Point mutations in a minibinder against a gammaproteobacterial Smr domain-containing protein

The target was an Smr domain-containing protein from Gammaproteobacteria.

Target sequence: MPLLNEDGPTRYARDDVSTYEVKRLRRGVYVPDVFLDMHGMTQQEAKRELGAMIAYCIKNEISCACVQHGIGKHILKQKAPLWLAQHPDVMAFHQAPLEFGGDGALLVLLSIPEK

Starting minibinder sequence: MVKFMLLVNGEIYKAEISRESVREIKKAFQGVLEGKISAKEAREEMRKILEKNGVSSEDAIEKILERIAKNSPKPKEYLKVLKEILSQ

Here is the predicted structure of the unmutated complex.
Amino acid sequence: MPLLNEDGPTRYARDDVSTYEVKRLRRGVYVPDVFLDMHGMTQQEAKRELGAMIAYCIKNEISCACVQHGIGKHILKQKAPLWLAQHPDVMAFHQAPLEFGGDGALLVLLSIPEK
Amino acid sequence: MVKFMLLVNGEIYKAEISRESVREIKKAFQGVLEGKISAKEAREEMRKILEKNGVSSEDAIEKILERIAKNSPKPKEYLKVLKEILSQ
Repeated sequence: MPLLNEDGPTRYARDDVSTYEVKRLRRGVYVPDVFLDMHGMTQQEAKRELGAMIAYCIKNEISCACVQHGIGKHILKQKAPLWLAQHPDVMAFHQAPLEFGGDGALLVLLSIPEK
Repeated sequence: MVKFMLLVNGEIYKAEISRESVREIKKAFQGVLEGKISAKEAREEMRKILEKNGVSSEDAIEKILERIAKNSPKPKEYLKVLKEILSQ
């Protein structure tokens, strides 16, 4: 279950992923090569596009993406972490650094299968 | 290369823009903020940069510039500059 509540920034690590990877995401060590902006999308569209984004990243061997969902109590801010945590190829995510959207976005680390 | 995926006029739009071009656009935003170039000069520079990267629709250009401004260390300031640029 990802941390979505008042305990600070949204963050998550899959059970087999070290919490050091979450620290690396927070510190900006991983620079995203894909930006998905979900502003204006319905929940159904956003869920579909998240899946498409992950598939694109895996196909192109991209290990870090940024998902921009909005700030405050926006429904996609609440839903996107839950959808991402359900996807087997999502290793970790953390609230993005300011230059990638801050509280309105997540940096997502993806597992890249061997060729 | 940096991939952007966002809504333009209610449709999913996808563009690939070089990291160098993203940096150049941010420098142009900063240049207007510092008074080193005009909003008109910045608009022409940013249009040329985005056209070089395959982004030529005016609506797509606006949305991409807005996203770049929001993905900056100074999002409120860059968005104000964007308003000036788009009014040219």

All structures and changes in binding described here were predicted by computation, and none was measured experimentally.

In round 1, the binder mutation L6→V had a strongly negative predicted effect. L6, in the binder's first strand, only grazed target D37, yet with valine the binder could not be placed reliably on the target. So marginal a contact does not explain the result; leucine may instead have supported the binder's own fold.

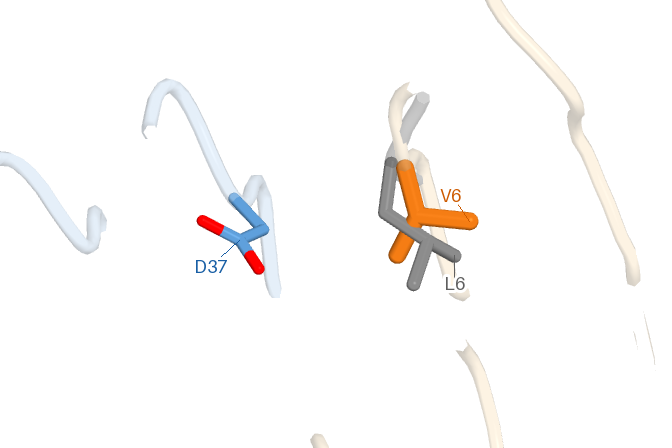
L6→V beside target D37, with the old side chain in gray, the new one in orange and target residues in blue. Only one of the repeated predictions is pictured each time, with dashes for its possible hydrogen bonds; the description keeps to bonds found in a majority of the models.

Round 2 tested L6→K, which also underperformed the starting design by a wide margin in silico. Again no dependable binding arrangement emerged. Lysine might in principle have paired with target D37, but a charged group would be costly if position 6 served mainly in hydrophobic packing.

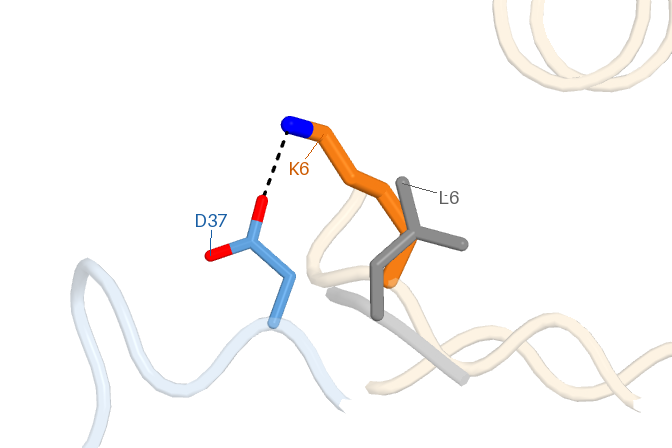
L6→K beside target D37.

For V2→A, in round 3, the predicted effect was large and negative. Valine, early in the first strand, had rested against target F35, whereas alanine merely brushed target D33. A lone methyl group was probably too small to cover the aromatic ring.

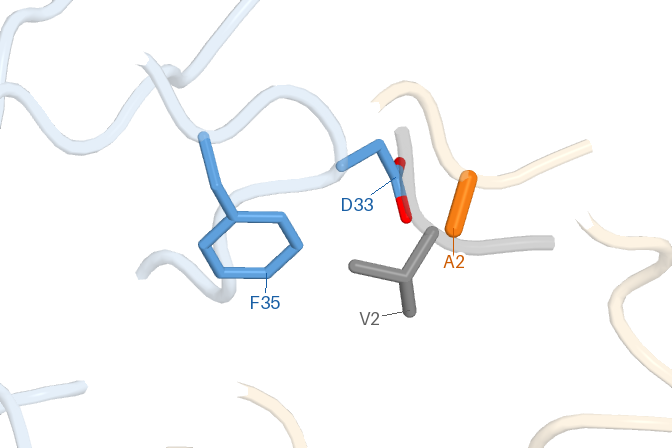
V2→A with target D33 and F35.

Round 4 introduced F4→Y, which outperformed the starting design in silico and became the incumbent. Both rings packed against target F35 from the first strand, and elsewhere binder R67 lost its hydrogen bond to target Q68. Tyrosine preserved the aromatic contact while adding a polar hydroxyl, but no new interaction accounted for the gain.

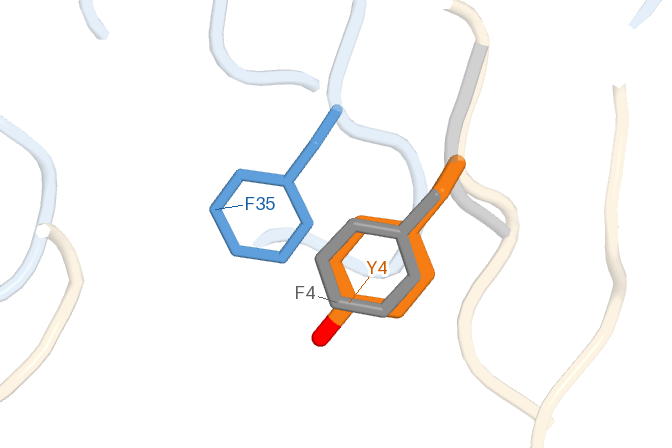
F4→Y with target F35.

In round 5, L7→F greatly underperformed the incumbent in silico. Leucine, also in the first strand, lay against target loop residues G40 and M41; phenylalanine kept these contacts and reached target E45 as well. Broader contact was thus no advantage, perhaps because the rigid ring fitted the loop poorly or crowded an acidic group that prefers water.

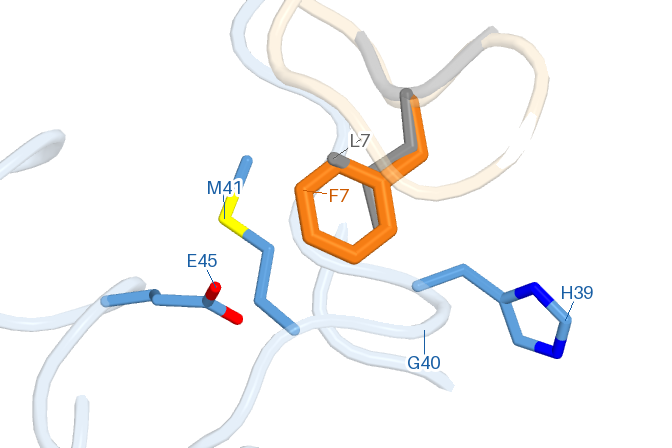
L7→F with target H39, G40, M41 and E45.

The predicted effect of L6→S, in round 6, was strongly negative. Serine made fuller contact with target D37 than leucine had, and binder K14 gained a salt bridge to target E49. However, binder M5 lost its packing against target V34 and Y56, and binder R19 lost its hydrogen bond to the backbone of target P32. A small polar residue at position 6 may have disturbed the seating of the strand, including the neighboring methionine.

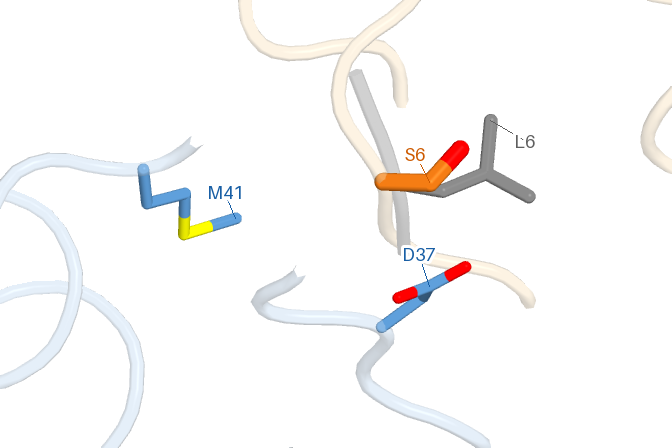
L6→S with target D37 and M41.

Round 7 brought Y4→R, and the variant underperformed severely in silico. Tyrosine had lain against target F35, while the arginine variant yielded no trustworthy model of the complex. Since both phenylalanine and tyrosine were accommodated here, the site appeared to need an aromatic ring, for which a flexible, charged chain was a poor substitute.

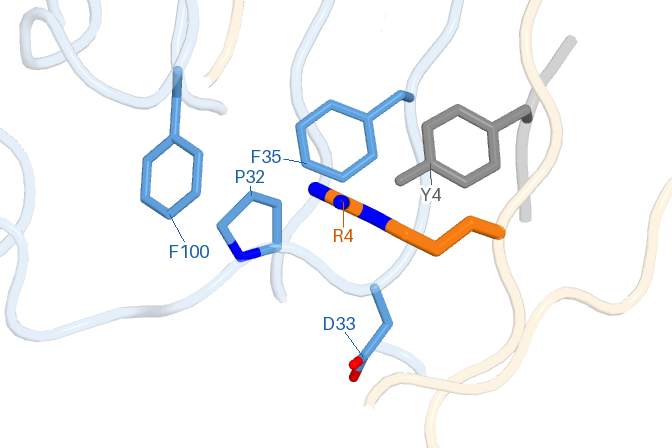
Y4→R, superimposed on the earlier design's pose, with target P32, D33, F35 and F100.

In round 8, M1→F produced a large negative predicted effect. Both residues, at the binder's N terminus, made only glancing contact with target D33. The hydrogen bond from binder R19 to the backbone of target P32 disappeared, which could reflect a shift in the binder's position, but the local contacts left the size of the penalty unexplained.

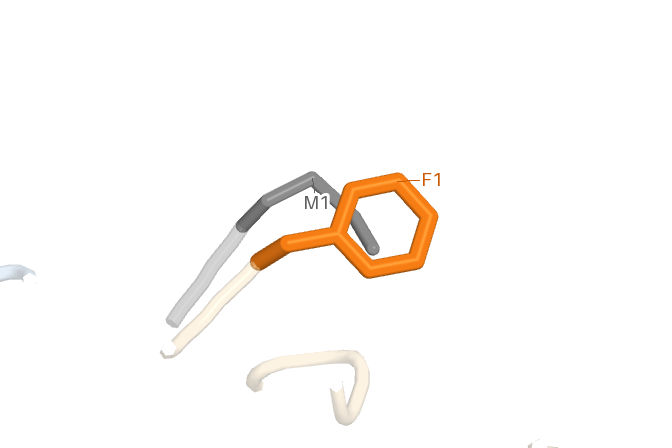
M1→F, with no target residue near enough to be drawn.

K3→V, in round 9, had a positive predicted effect and joined Y4 in the incumbent. Like lysine, valine formed backbone hydrogen bonds with target D33 and F35 and packed against target V34 and Y56. Elsewhere, binder K14 came to rest on target Y56, and binder R67 and N71 gained hydrogen bonds to target Q68. Valine favors strand conformations and is hydrophobic, so it plausibly steadied the pairing of binder and target strands while suiting the largely nonpolar patch beside them.

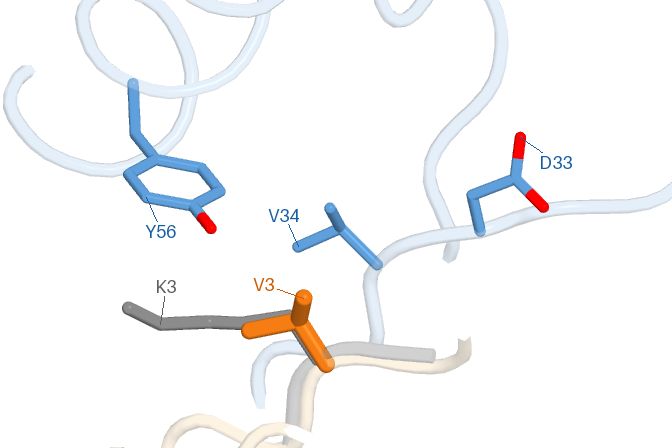
K3→V with target D33, V34 and Y56.

Round 10 examined L7→I, which underperformed the new incumbent in silico. Isoleucine retained the contact with target M41 but lost that with target G40. The two side chains are equal in size and differ in where they branch. Together with the phenylalanine result, this suggested that the target loop selected for leucine's shape beyond simple hydrophobicity.

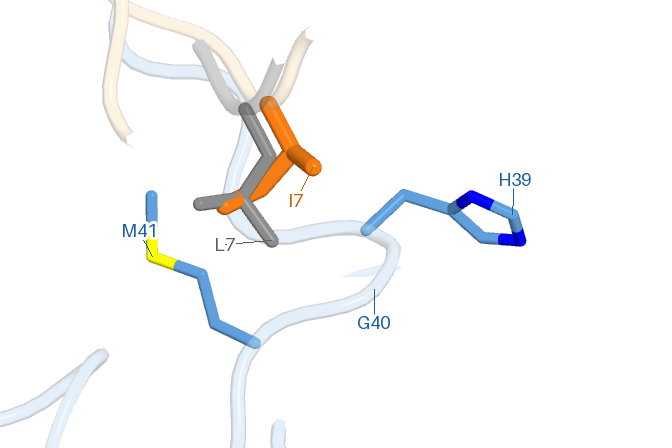
L7→I with target H39, G40 and M41.

The predicted effect was negative for N71→A in round 11. From a binder loop, asparagine had packed against target F35 and hydrogen-bonded to target Q68, and alanine kept only the packing. A new backbone hydrogen bond between binder S72 and target E99 apparently did not make up for the missing amide.

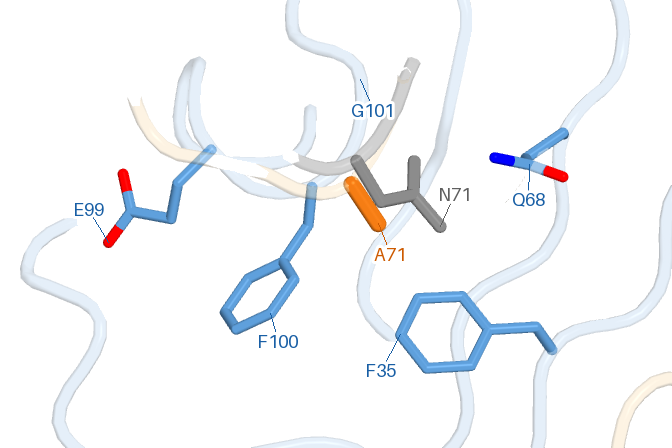
N71→A with target F35, Q68, E99, F100 and G101.

In round 12, I12→R was essentially neutral in silico and was not retained. Isoleucine, in the binder's second strand, touched target M41 and E49. Arginine still lay against E49 and formed a salt bridge with it, but gave up M41. The electrostatic gain and the hydrophobic loss may have roughly cancelled.

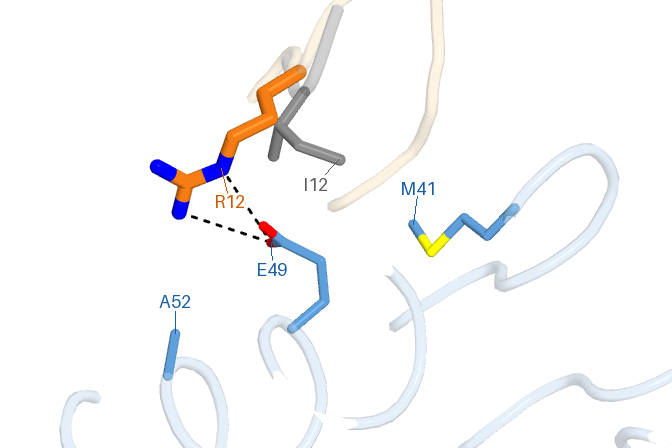
I12→R with target M41, E49 and A52.

With L6→F, round 13 gave a negative predicted effect. Phenylalanine, like leucine, scarcely reached target D37, so the interface offered no explanation. The penalty was milder than those for valine, lysine and serine, although they had been tested in earlier incumbents. That pattern was consistent with a structural role requiring a sizeable hydrophobic side chain, with leucine fitting best.

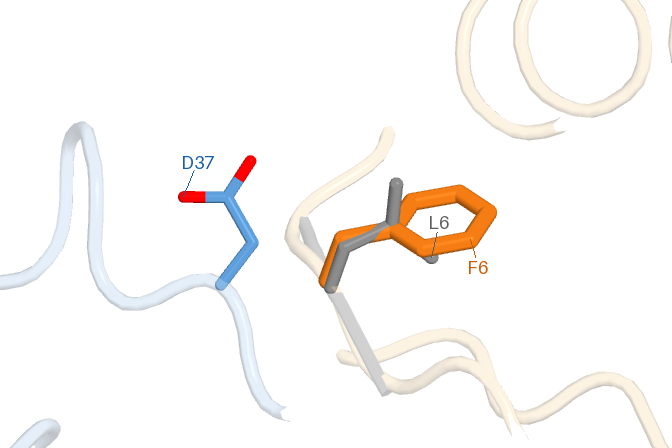
L6→F beside target D37.

Round 14 tested R67→Q, which outperformed the incumbent in silico and was carried forward with V3 and Y4. Arginine, in the binder's third helix, had formed a salt bridge with target D37 and had both packed against and hydrogen-bonded to target Q68. Glutamine hydrogen-bonded to D37 and Q68, and binder K70 gained a hydrogen bond to Q68. The shorter, neutral side chain, able to donate and accept hydrogen bonds, may have matched this polar patch better and let the nearby lysine approach.

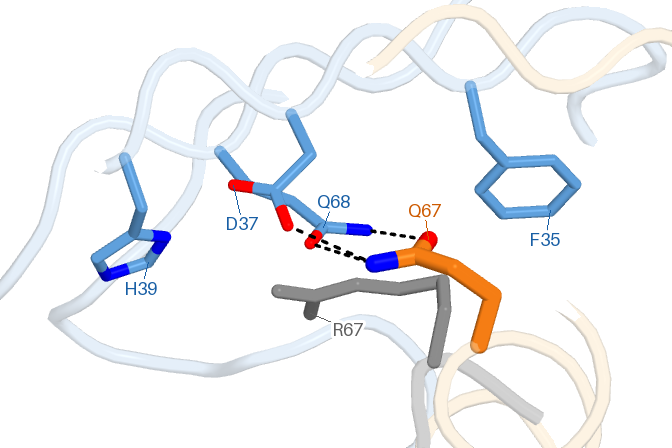
R67→Q with target F35, D37, H39 and Q68.

In round 15, N71→D underperformed by a large margin in silico. In this incumbent, asparagine lay against target F35 and F100. Aspartate kept F35 and hydrogen-bonded to target Q68, but the F100 contact was lost, as was the bond from binder K70 to Q68. Because the two residues are nearly the same shape, the likely cause was a negative charge placed beside aromatic rings and near target E99.

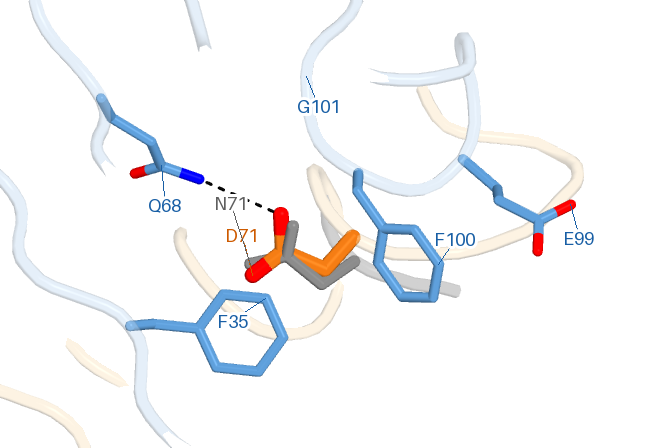
N71→D with target F35, Q68, E99, F100 and G101.

K63→R, in round 16, had no appreciable predicted effect, and the incumbent stood. Neither residue made lasting contact with the target from this part of the third helix, so exchanging one positive side chain for another presumably left the interface as it was.

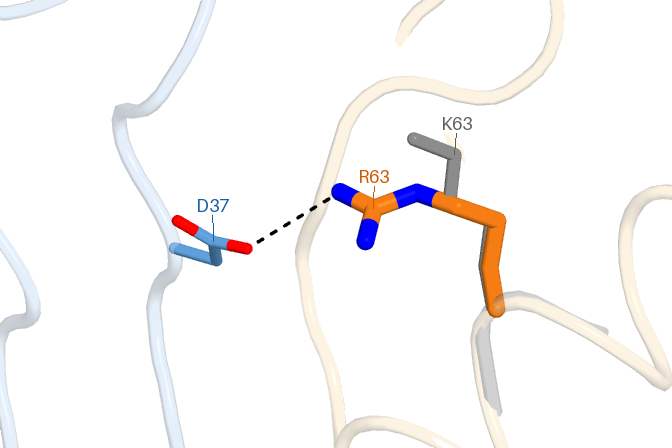
K63→R with target D37.

The best design overall carried K3→V + F4→Y + R67→Q. It far outperformed the starting design in silico, and its interface was predicted with confidence.

Final minibinder sequence: MVVYMLLVNGEIYKAEISRESVREIKKAFQGVLEGKISAKEAREEMRKILEKNGVSSEDAIEKILEQIAKNSPKPKEYLKVLKEILSQ

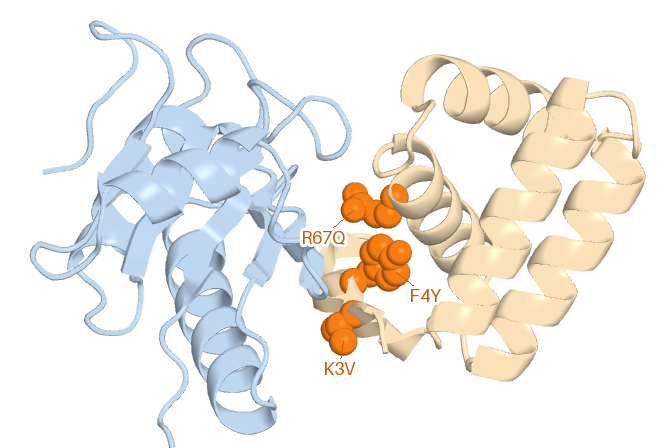
The final complex, with the target in pale blue, the binder in pale orange and the side chains that differ from the start as orange spheres.

Taken together, the predictions favored a binder whose first strand paired with the target backbone at D33, F35 and D37, through binder positions 3 and 5. Along that strand, they preferred valine to alanine at position 2 and an aromatic ring at position 4, tyrosine above phenylalanine, both positions facing target F35. Valine suited position 3, against target V34 and Y56, and leucine suited position 7, against target G40 and M41. Binder M5, never itself varied, covered target V34, L36, M53 and Y56. Leucine was preferred at position 6 to every alternative tried, despite its minimal contact with the target.

Beyond the strand, the predictions favored neutral amides: glutamine at binder position 67 for target D37 and Q68, and asparagine at 71 beside target F35 and F100. Binder positions 12 and 63 tolerated arginine without benefit. The changes to avoid, on this computed evidence, were introducing charge at binder positions 4, 6 or 71, trimming side chains at 2, 6 or 71, placing phenylalanine at 1, 6 or 7, and altering the branching at 7.